Designing a minibinder against a bacterial HAD family hydrolase

The target is a bacterial HAD family hydrolase: MAAERWATFDCYGTLIDWNGGIRRELVRVFGEERADAQLARYHEIEPALQADGERTYREVMTAAMAELGAPVGEEAGLAAALPSWEPFPEAPAALEEARARGWKLGVLSNTDRDLIESSLAQIGVPFELAIVASEIGSYKPAHAHWLRFFEETDAPRDLHVHVAQSHYHDIVPARELGLRTIWINRYGERREPRPSRELPDLSGVPGALDELVPA

The starting minibinder is: MAKRLSPEDALFALKLVEYYEKRPGVPVRFNGQIDAELAEVLSRIYDAGEFKKAKDPEDLVALAARYQRQ

The predicted pose of the binder on its target:
Amino acid sequence: MAAERWATFDCYGTLIDWNGGIRRELVRVFGEERADAQLARYHEIEPALQADGERTYREVMTAAMAELGAPVGEEAGLAAALPSWEPFPEAPAALEEARARGWKLGVLSNTDRDLIESSLAQIGVPFELAIVASEIGSYKPAHAHWLRFFEETDAPRDLHVHVAQSHYHDIVPARELGLRTIWINRYGERREPRPSRELPDLSGVPGALDELVPA
Amino acid sequence: MAKRLSPEDALFALKLVEYYEKRPGVPVRFNGQIDAELAEVLSRIYDAGEFKKAKDPEDLVALAARYQRQ
């Protein structure tokens, strides 16, 4: 008779080590010496490429590599590498424990359908659904991922928590919607608005979920 | 017996309207996310074209209270 509790997760940066994956490809294309500078530039470029919602994430990655100066034959390499990107080491166990405690899992991601399916396969833990940017025509920090999630599931808002590493893409818009949040502050940043909970990685997520919405 | 629209539900309702208005041909739905009695009040406000009168959640709370008295 307990109502269903939902946890929604950001993927890249939260569950999947996308900086590690991007850096590996930048080393392959530009060399070790340039990789760190190019990674910083990638993160500066990407949000503008997403902003109008007209590109798929594959197109965003390809355009970003072109802007970084990748040779024409290498511009699609980042998108081709994404399916091999690995989860953070603690992610599968934290997700399995959340499921074992009765949490239903959703993923809300600024990506494409085929890319998220490959990443979820790498994680190896079942999710009830995935909402992706290219299908809804919108990228976080716009609100559409969460509103589509509620439309599709009818999940009660008071039984829901959003979990994410990005303060800008996830914590800010989720708080604008009045949602409970767990901020996975991997880099020790100081940001406003404050999350409902702040953790350094995913290891504490199952406990924090239960504290925010007890069974 | 008449439930009061919370500021949290009012905020969420305002965001729902923004979301659905960008989706041609998809009708706005408040139920499922908001209590059914309040969702009916919000639907009446929306159908009357009066959501634009609420610039913040507190305005919508007040508007809902007026509709509940009618």
């Amino acid at each position: 008779m307990a109502a269903e509790r939902w946890a929604t997760f950001d993927c890249y940066g939260t569950l999947i080590d996308w900086n590690g994956g991007i850096r590996r490809e930048l080393v392959r294309v530009f060399g070790e010496e340039r990789a760190d500078a190019q990674l910083a530039r990638y993160h500066e470029i990407e949000p503008a490429l997403q902003a109008d919602g007209e590109r798929t994430y594959r197109e965003v990655m390809t355009a970003a590599m072109a802007e970084l100066g990748a040779p024409v034959g290498e511009e699609a390499g980042l998108a081709a590498a994404l399916p091999s990107w690995e989860p953070f080491p603690e992610a599968p166990a934290a997700l399995e424990e959340a499921r074992a405690r009765g949490w239903k899992l959703g993923v809300l991601s600024n990506t494409d359908r085929d890319l998220i399916e490959s990443s979820l396969a790498q994680i190896g833990v079942p999710f009830e659904l995935a909402i992706v940017a290219s299908e809804i025509g919108s990228y976080k920090p716009a609100h559409a991922h969460w509103l589509r999630f509620f439309e599709e599931t009818d999940a009660p808002r008071d039984l829901h928590v959003h979990v994410a590493q990005s303060h800008y893409h996830d914590i800010v818009p989720a708080r604008e919607l009045g949602l409970r949040t767990i901020w996975i502050n991997r880099y020790g940043e100081r940001r406003e608005p404050r999350p409902s909970r702040e953790l350094p990685d995913l290891s504490g997520v199952p406990g924090a979920l239960d504290e925010l919405v007890p069974a | 017996m008449a439930k009061r629209l919370s500021p949290e539900d009012a905020l969420f309702a305002l965001k729902l309207v923004e979301y659905y208005e960008k989706r041609p041909g998809v009708p706005v739905r408040f139920n499922g996310q908001i209590d059914a009695e309040l969702a009916e009040v919000l639907s009446r406000i929306y159908d009357a074209g009066e959501f634009k009168k609420a610039k913040d959640p507190e305005d919508l709370v007040a508007l809902a209270a007026r509709y509940q008295r009618q």

All structures and binding outcomes here come from computation, and none has been measured.

What does Y19L+Q33L do to the starting binder, the first parent? Its Y19 lies against target A144, L147 and R148 and hydrogen-bonds to R148 and E151, while its Q33 contacts target F150 and R157 and hydrogen-bonds to R157 and the A155 backbone. Predicted binding is weaker. The leucines keep much of the packing, but the bonds to R148, E151 and A155 disappear. That loss may be the cost, though neither replacement can be blamed individually.

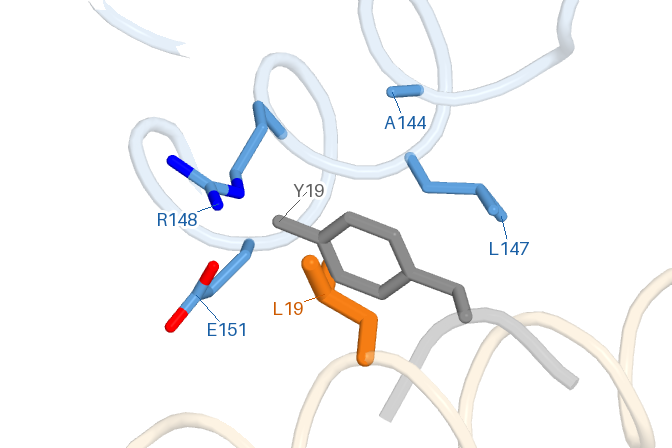
Y19L beside target A144, L147, R148 and E151, with the old side chain gray, the new one orange and target residues blue. Each close-up shows one of several predicted models, with close polar atoms joined by dashes; some don't hold up in repeat predictions, and the text doesn't count them.

How does Q33Y fare at that same binder loop position, beside target F150 and R157? Computed binding goes down. Tyrosine touches F150 and E151 but gives up the hydrogen bonds to A155 and R157, suggesting that its ring pulls the loop out of register.

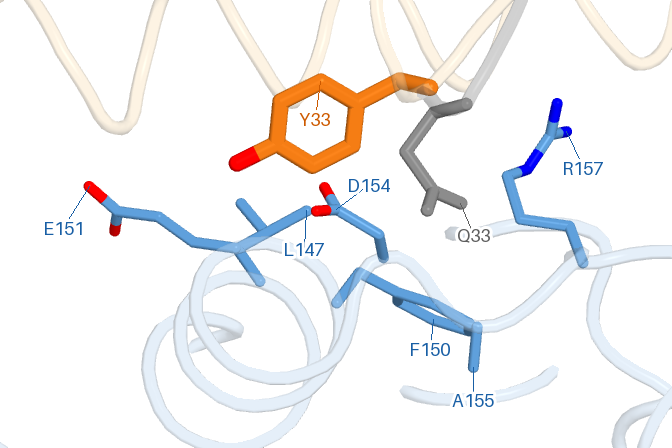
Q33Y with target L147, F150, E151, D154, A155 and R157.

What follows from R23Q, where the binder's loop arginine forms a salt bridge with target E151 but sits near the like charge of R148? The replacement is predicted to be deleterious. Glutamine hardly reaches either residue, so the salt bridge seems to be worth more than relief from repulsion.

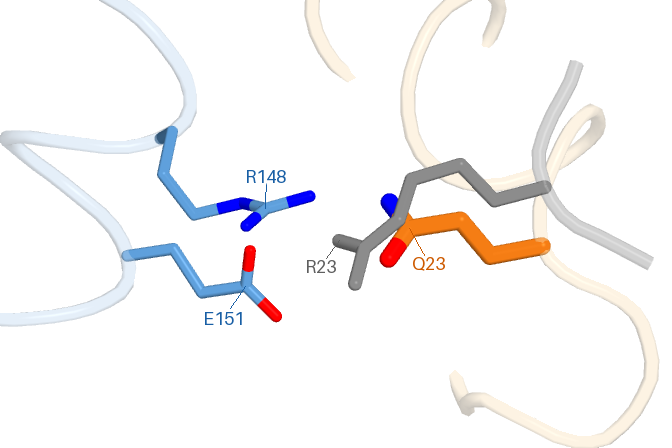
R23Q with target R148 and E151.

Does D9S+L16M, in the binder's first helix, change anything? D9 makes a salt bridge with target R157, and L16 grazes target L147. The predicted effect is negative. Serine hydrogen-bonds to R157 instead, while methionine stays at the edge of L147. This candidate cannot separate their contributions.

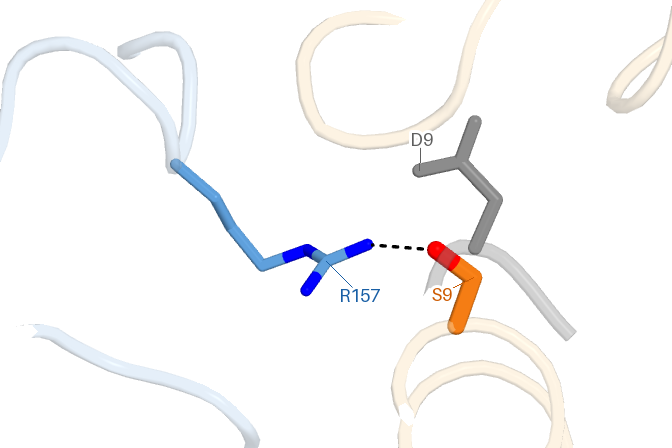
D9S with target R157.

What about R23Y, which puts an aromatic ring in place of the arginine paired with target E151? Predicted binding is far weaker, and the complex has no reliable modelled arrangement. Like glutamine, tyrosine lacks the positive charge, and its rigid bulk may be a further burden.

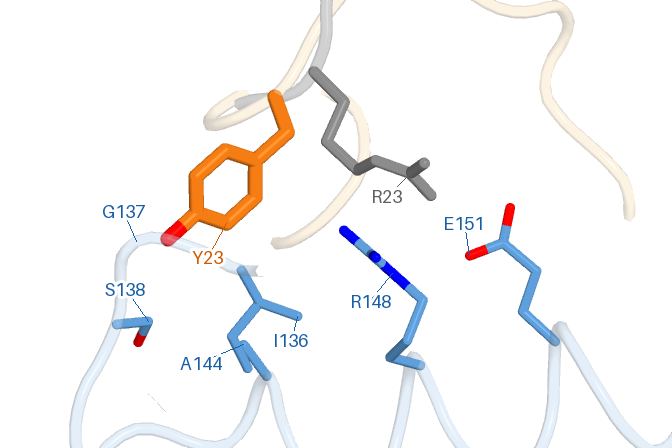
R23Y laid onto the parent's pose, with target A144, R148 and E151 among the residues drawn.

How does the binder respond to K15T, at a helix position resting on target H143 and L177? This is predicted to diminish binding. Threonine keeps both contacts and adds L147, so lost packing is no obvious explanation. Lysine's charge, or its greater ease in a helix, may matter.

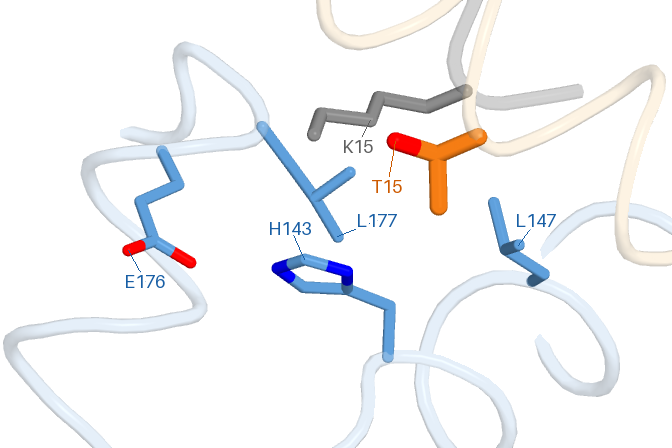
K15T with target H143, L147, E176 and L177.

What happens with Y20L+Q33M? Binder Y20 leans on target E151, and Q33 still holds F150, A155 and R157. Predicted binding is stronger, and this candidate becomes the parent. Leucine retains the E151 contact, while methionine lies against F150 and D154 with a backbone-to-backbone hydrogen bond to R157. Binder L16 and V26 now rest on target L147 and E151, respectively, and K15 also reaches L147. Flexible methionine may suit the F150 surface, but the credit belongs to the pair.

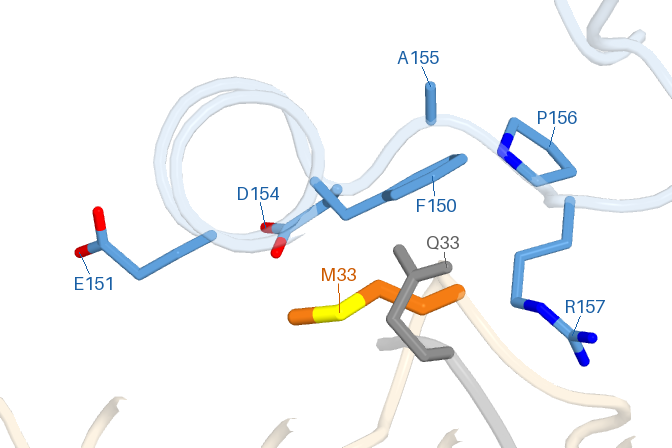
Q33M with target F150, E151, D154, A155, P156 and R157.

What does K15E do, reversing the charge of a binder residue that now touches target H143, L147 and L177? Computed binding drops sharply. Glutamate preserves those contacts and even hydrogen-bonds to H143. Together with K15T, this suggests that positive charge is useful here, perhaps because target E176 is nearby.

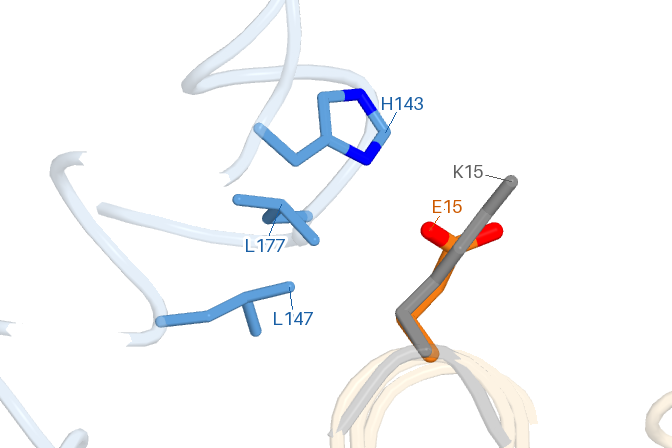
K15E with target H143, L147 and L177.

How does F12G turn out, given that this binder helix residue nestles against target L147, F150 and R157? It is predicted to be strongly deleterious, leaving the binder's placement uncertain. Glycine probably both empties a hydrophobic site and loosens the helix.

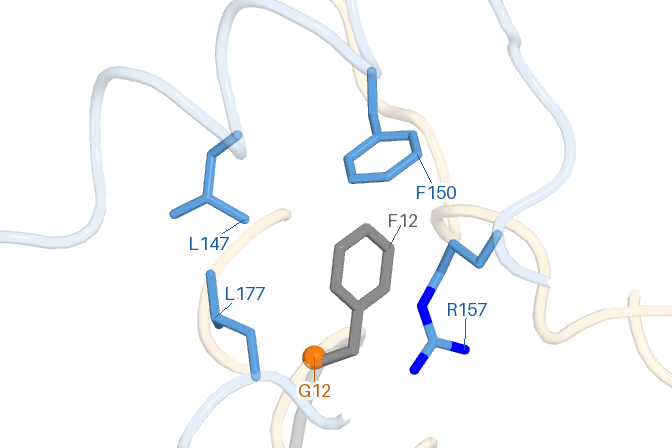
F12G laid onto the parent's pose, with target L147, F150, R157 and L177.

What is the effect of L16F+I34Q? Binder L16 sits against target L147, and I34, in a loop, just brushes target R157. Predicted binding is much weaker, and no dependable pose emerges. Phenylalanine might crowd the interface, or glutamine might unsettle the loop, but the two are not tested apart.

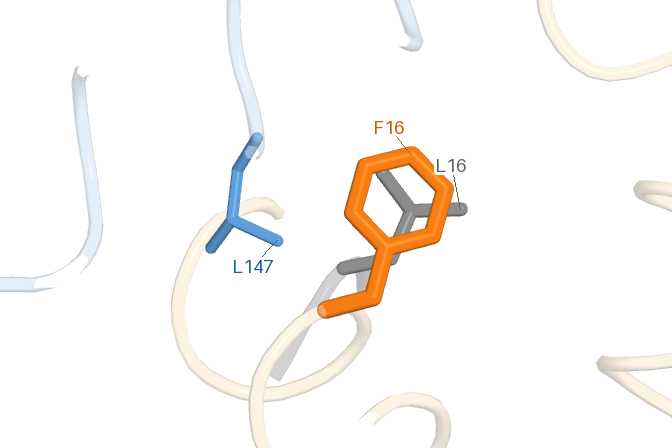
L16F with target L147.

Where does L11S+L16T lead? Both are in the binder's first helix, L11 skimming target E176 and L16 contacting L147. Computed binding falls steeply, again without a trustworthy pose. Exchanging two leucines for small polar residues plausibly costs hydrophobic surface and helix stability, though the share of each is unknown.

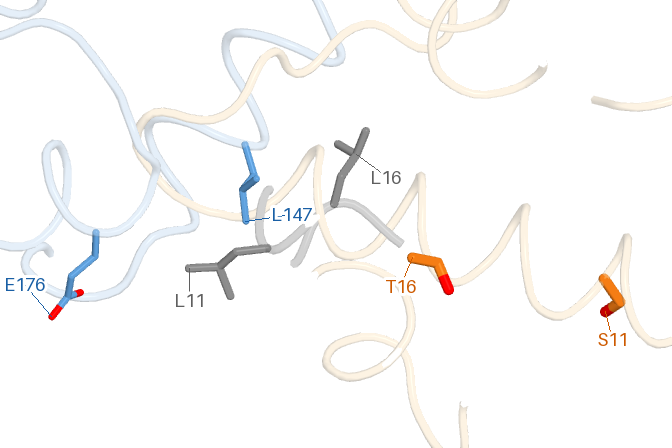
L11S+L16T laid onto the parent's pose, with target L147 and E176.

Does N31E matter, at a binder loop position only marginally in touch with target D154? It is predicted to be beneficial and is carried into the next parent. The glutamate remains peripheral, so its own contacts do not explain the gain. Elsewhere, binder L11 settles onto target E176 and L177, and F12 gains L179 while leaving L147, which could reflect a slight repositioning of the helix.

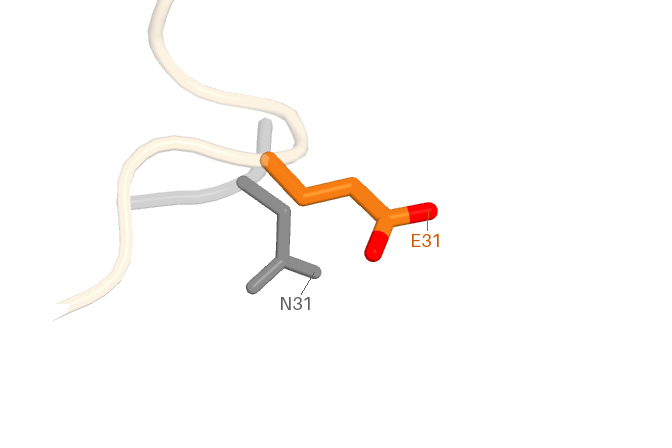
N31E, with no target residue close enough to be drawn.

What comes of G32F, which adds a large side chain where the binder loop skirts target D154, A155 and P156? It is predicted to be roughly neutral, and the parent stays. Phenylalanine lies against R157 and makes a backbone hydrogen bond with it, but binder M33 loses target F150 and L11 loses E176. The gains and losses may cancel.

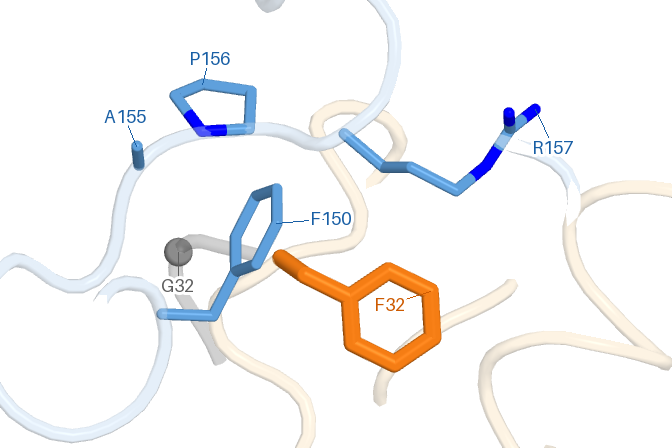
G32F with target F150, A155, P156 and R157, the old binder laid onto the new pose.

How does F12Y compare, adding a hydroxyl to the binder ring that now contacts target F150, R157 and L179? Predicted binding is far weaker. Tyrosine keeps R157 but trades F150 and L179 for L147 and L177, and binder L20 and R29 lose contacts with target E151. Considered alongside F12G, the site appears to need a ring that is entirely nonpolar.

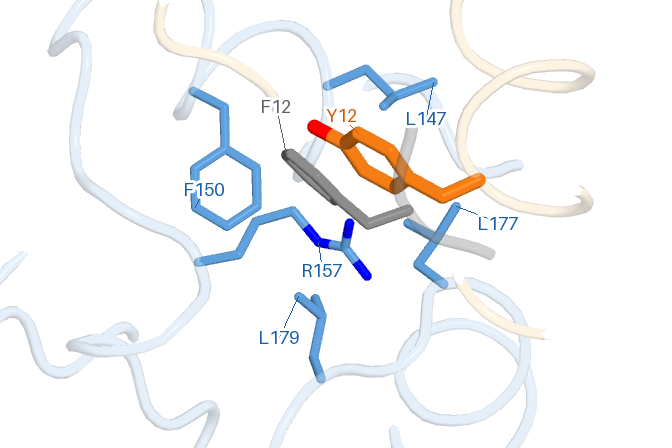
F12Y with target L147, F150, R157, L177 and L179.

What does D9S do by itself, replacing the binder's salt bridge partner for target R157? It is predicted to boost binding and is kept. Serine hydrogen-bonds to R157, and removing a negative charge near target D158 may help. The earlier result for D9S+L16M could therefore stem from the methionine, although the parent was also different.

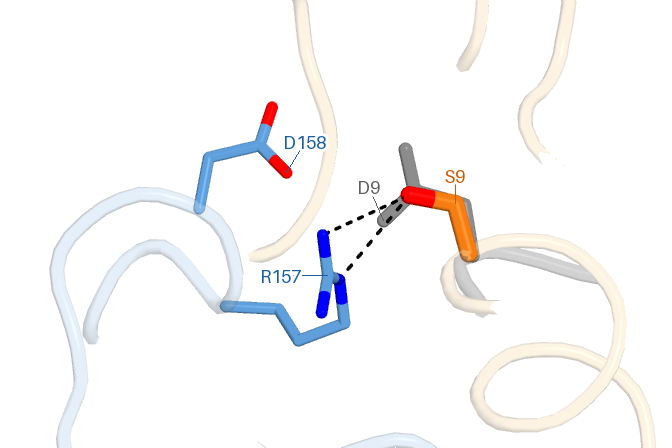
D9S with target R157 and D158.

The best design carries D9S+Y20L+N31E+Q33M, with a confidently modelled interface and far stronger predicted binding than the start: MAKRLSPESALFALKLVEYLEKRPGVPVRFEGMIDAELAEVLSRIYDAGEFKKAKDPEDLVALAARYQRQ

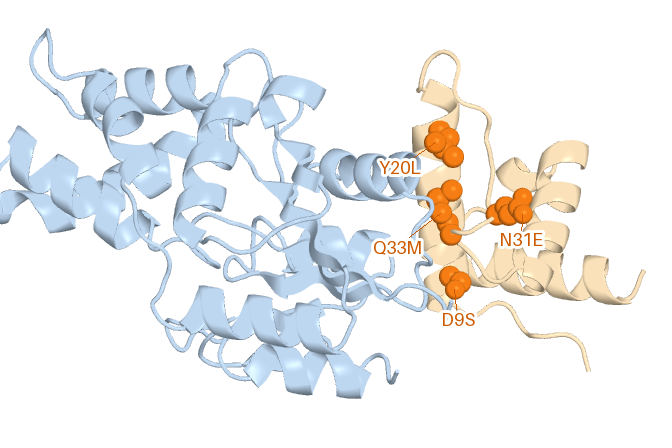
The whole final complex, with the target pale blue, the binder pale orange and side chains that differ from the start as orange spheres.

For this target, the predictions favor a binder helix that covers a hydrophobic patch and its charged rim. Binder F12 is central, against target F150, R157 and L179, and neither glycine nor tyrosine substitutes for it. Binder L11, by target L177, and L16, on L147, are best left as leucines, although they were changed only in pairs. Position 15 favors lysine over threonine and especially glutamate.

Target E151 is best met by binder R23 for a salt bridge and Y19 for a hydrogen bond, with L20 and V26 packing alongside, while binder R29 pairs with target D154. Target R157 is well served by a small polar serine at binder position 9 and a backbone hydrogen bond from position 33, where methionine is favored in company with L20. Glutamate is preferred at binder position 31, for unclear reasons. The predictions argue against removing the positive charges at binder positions 15 and 23, and against tyrosine at 12, 23 or 33.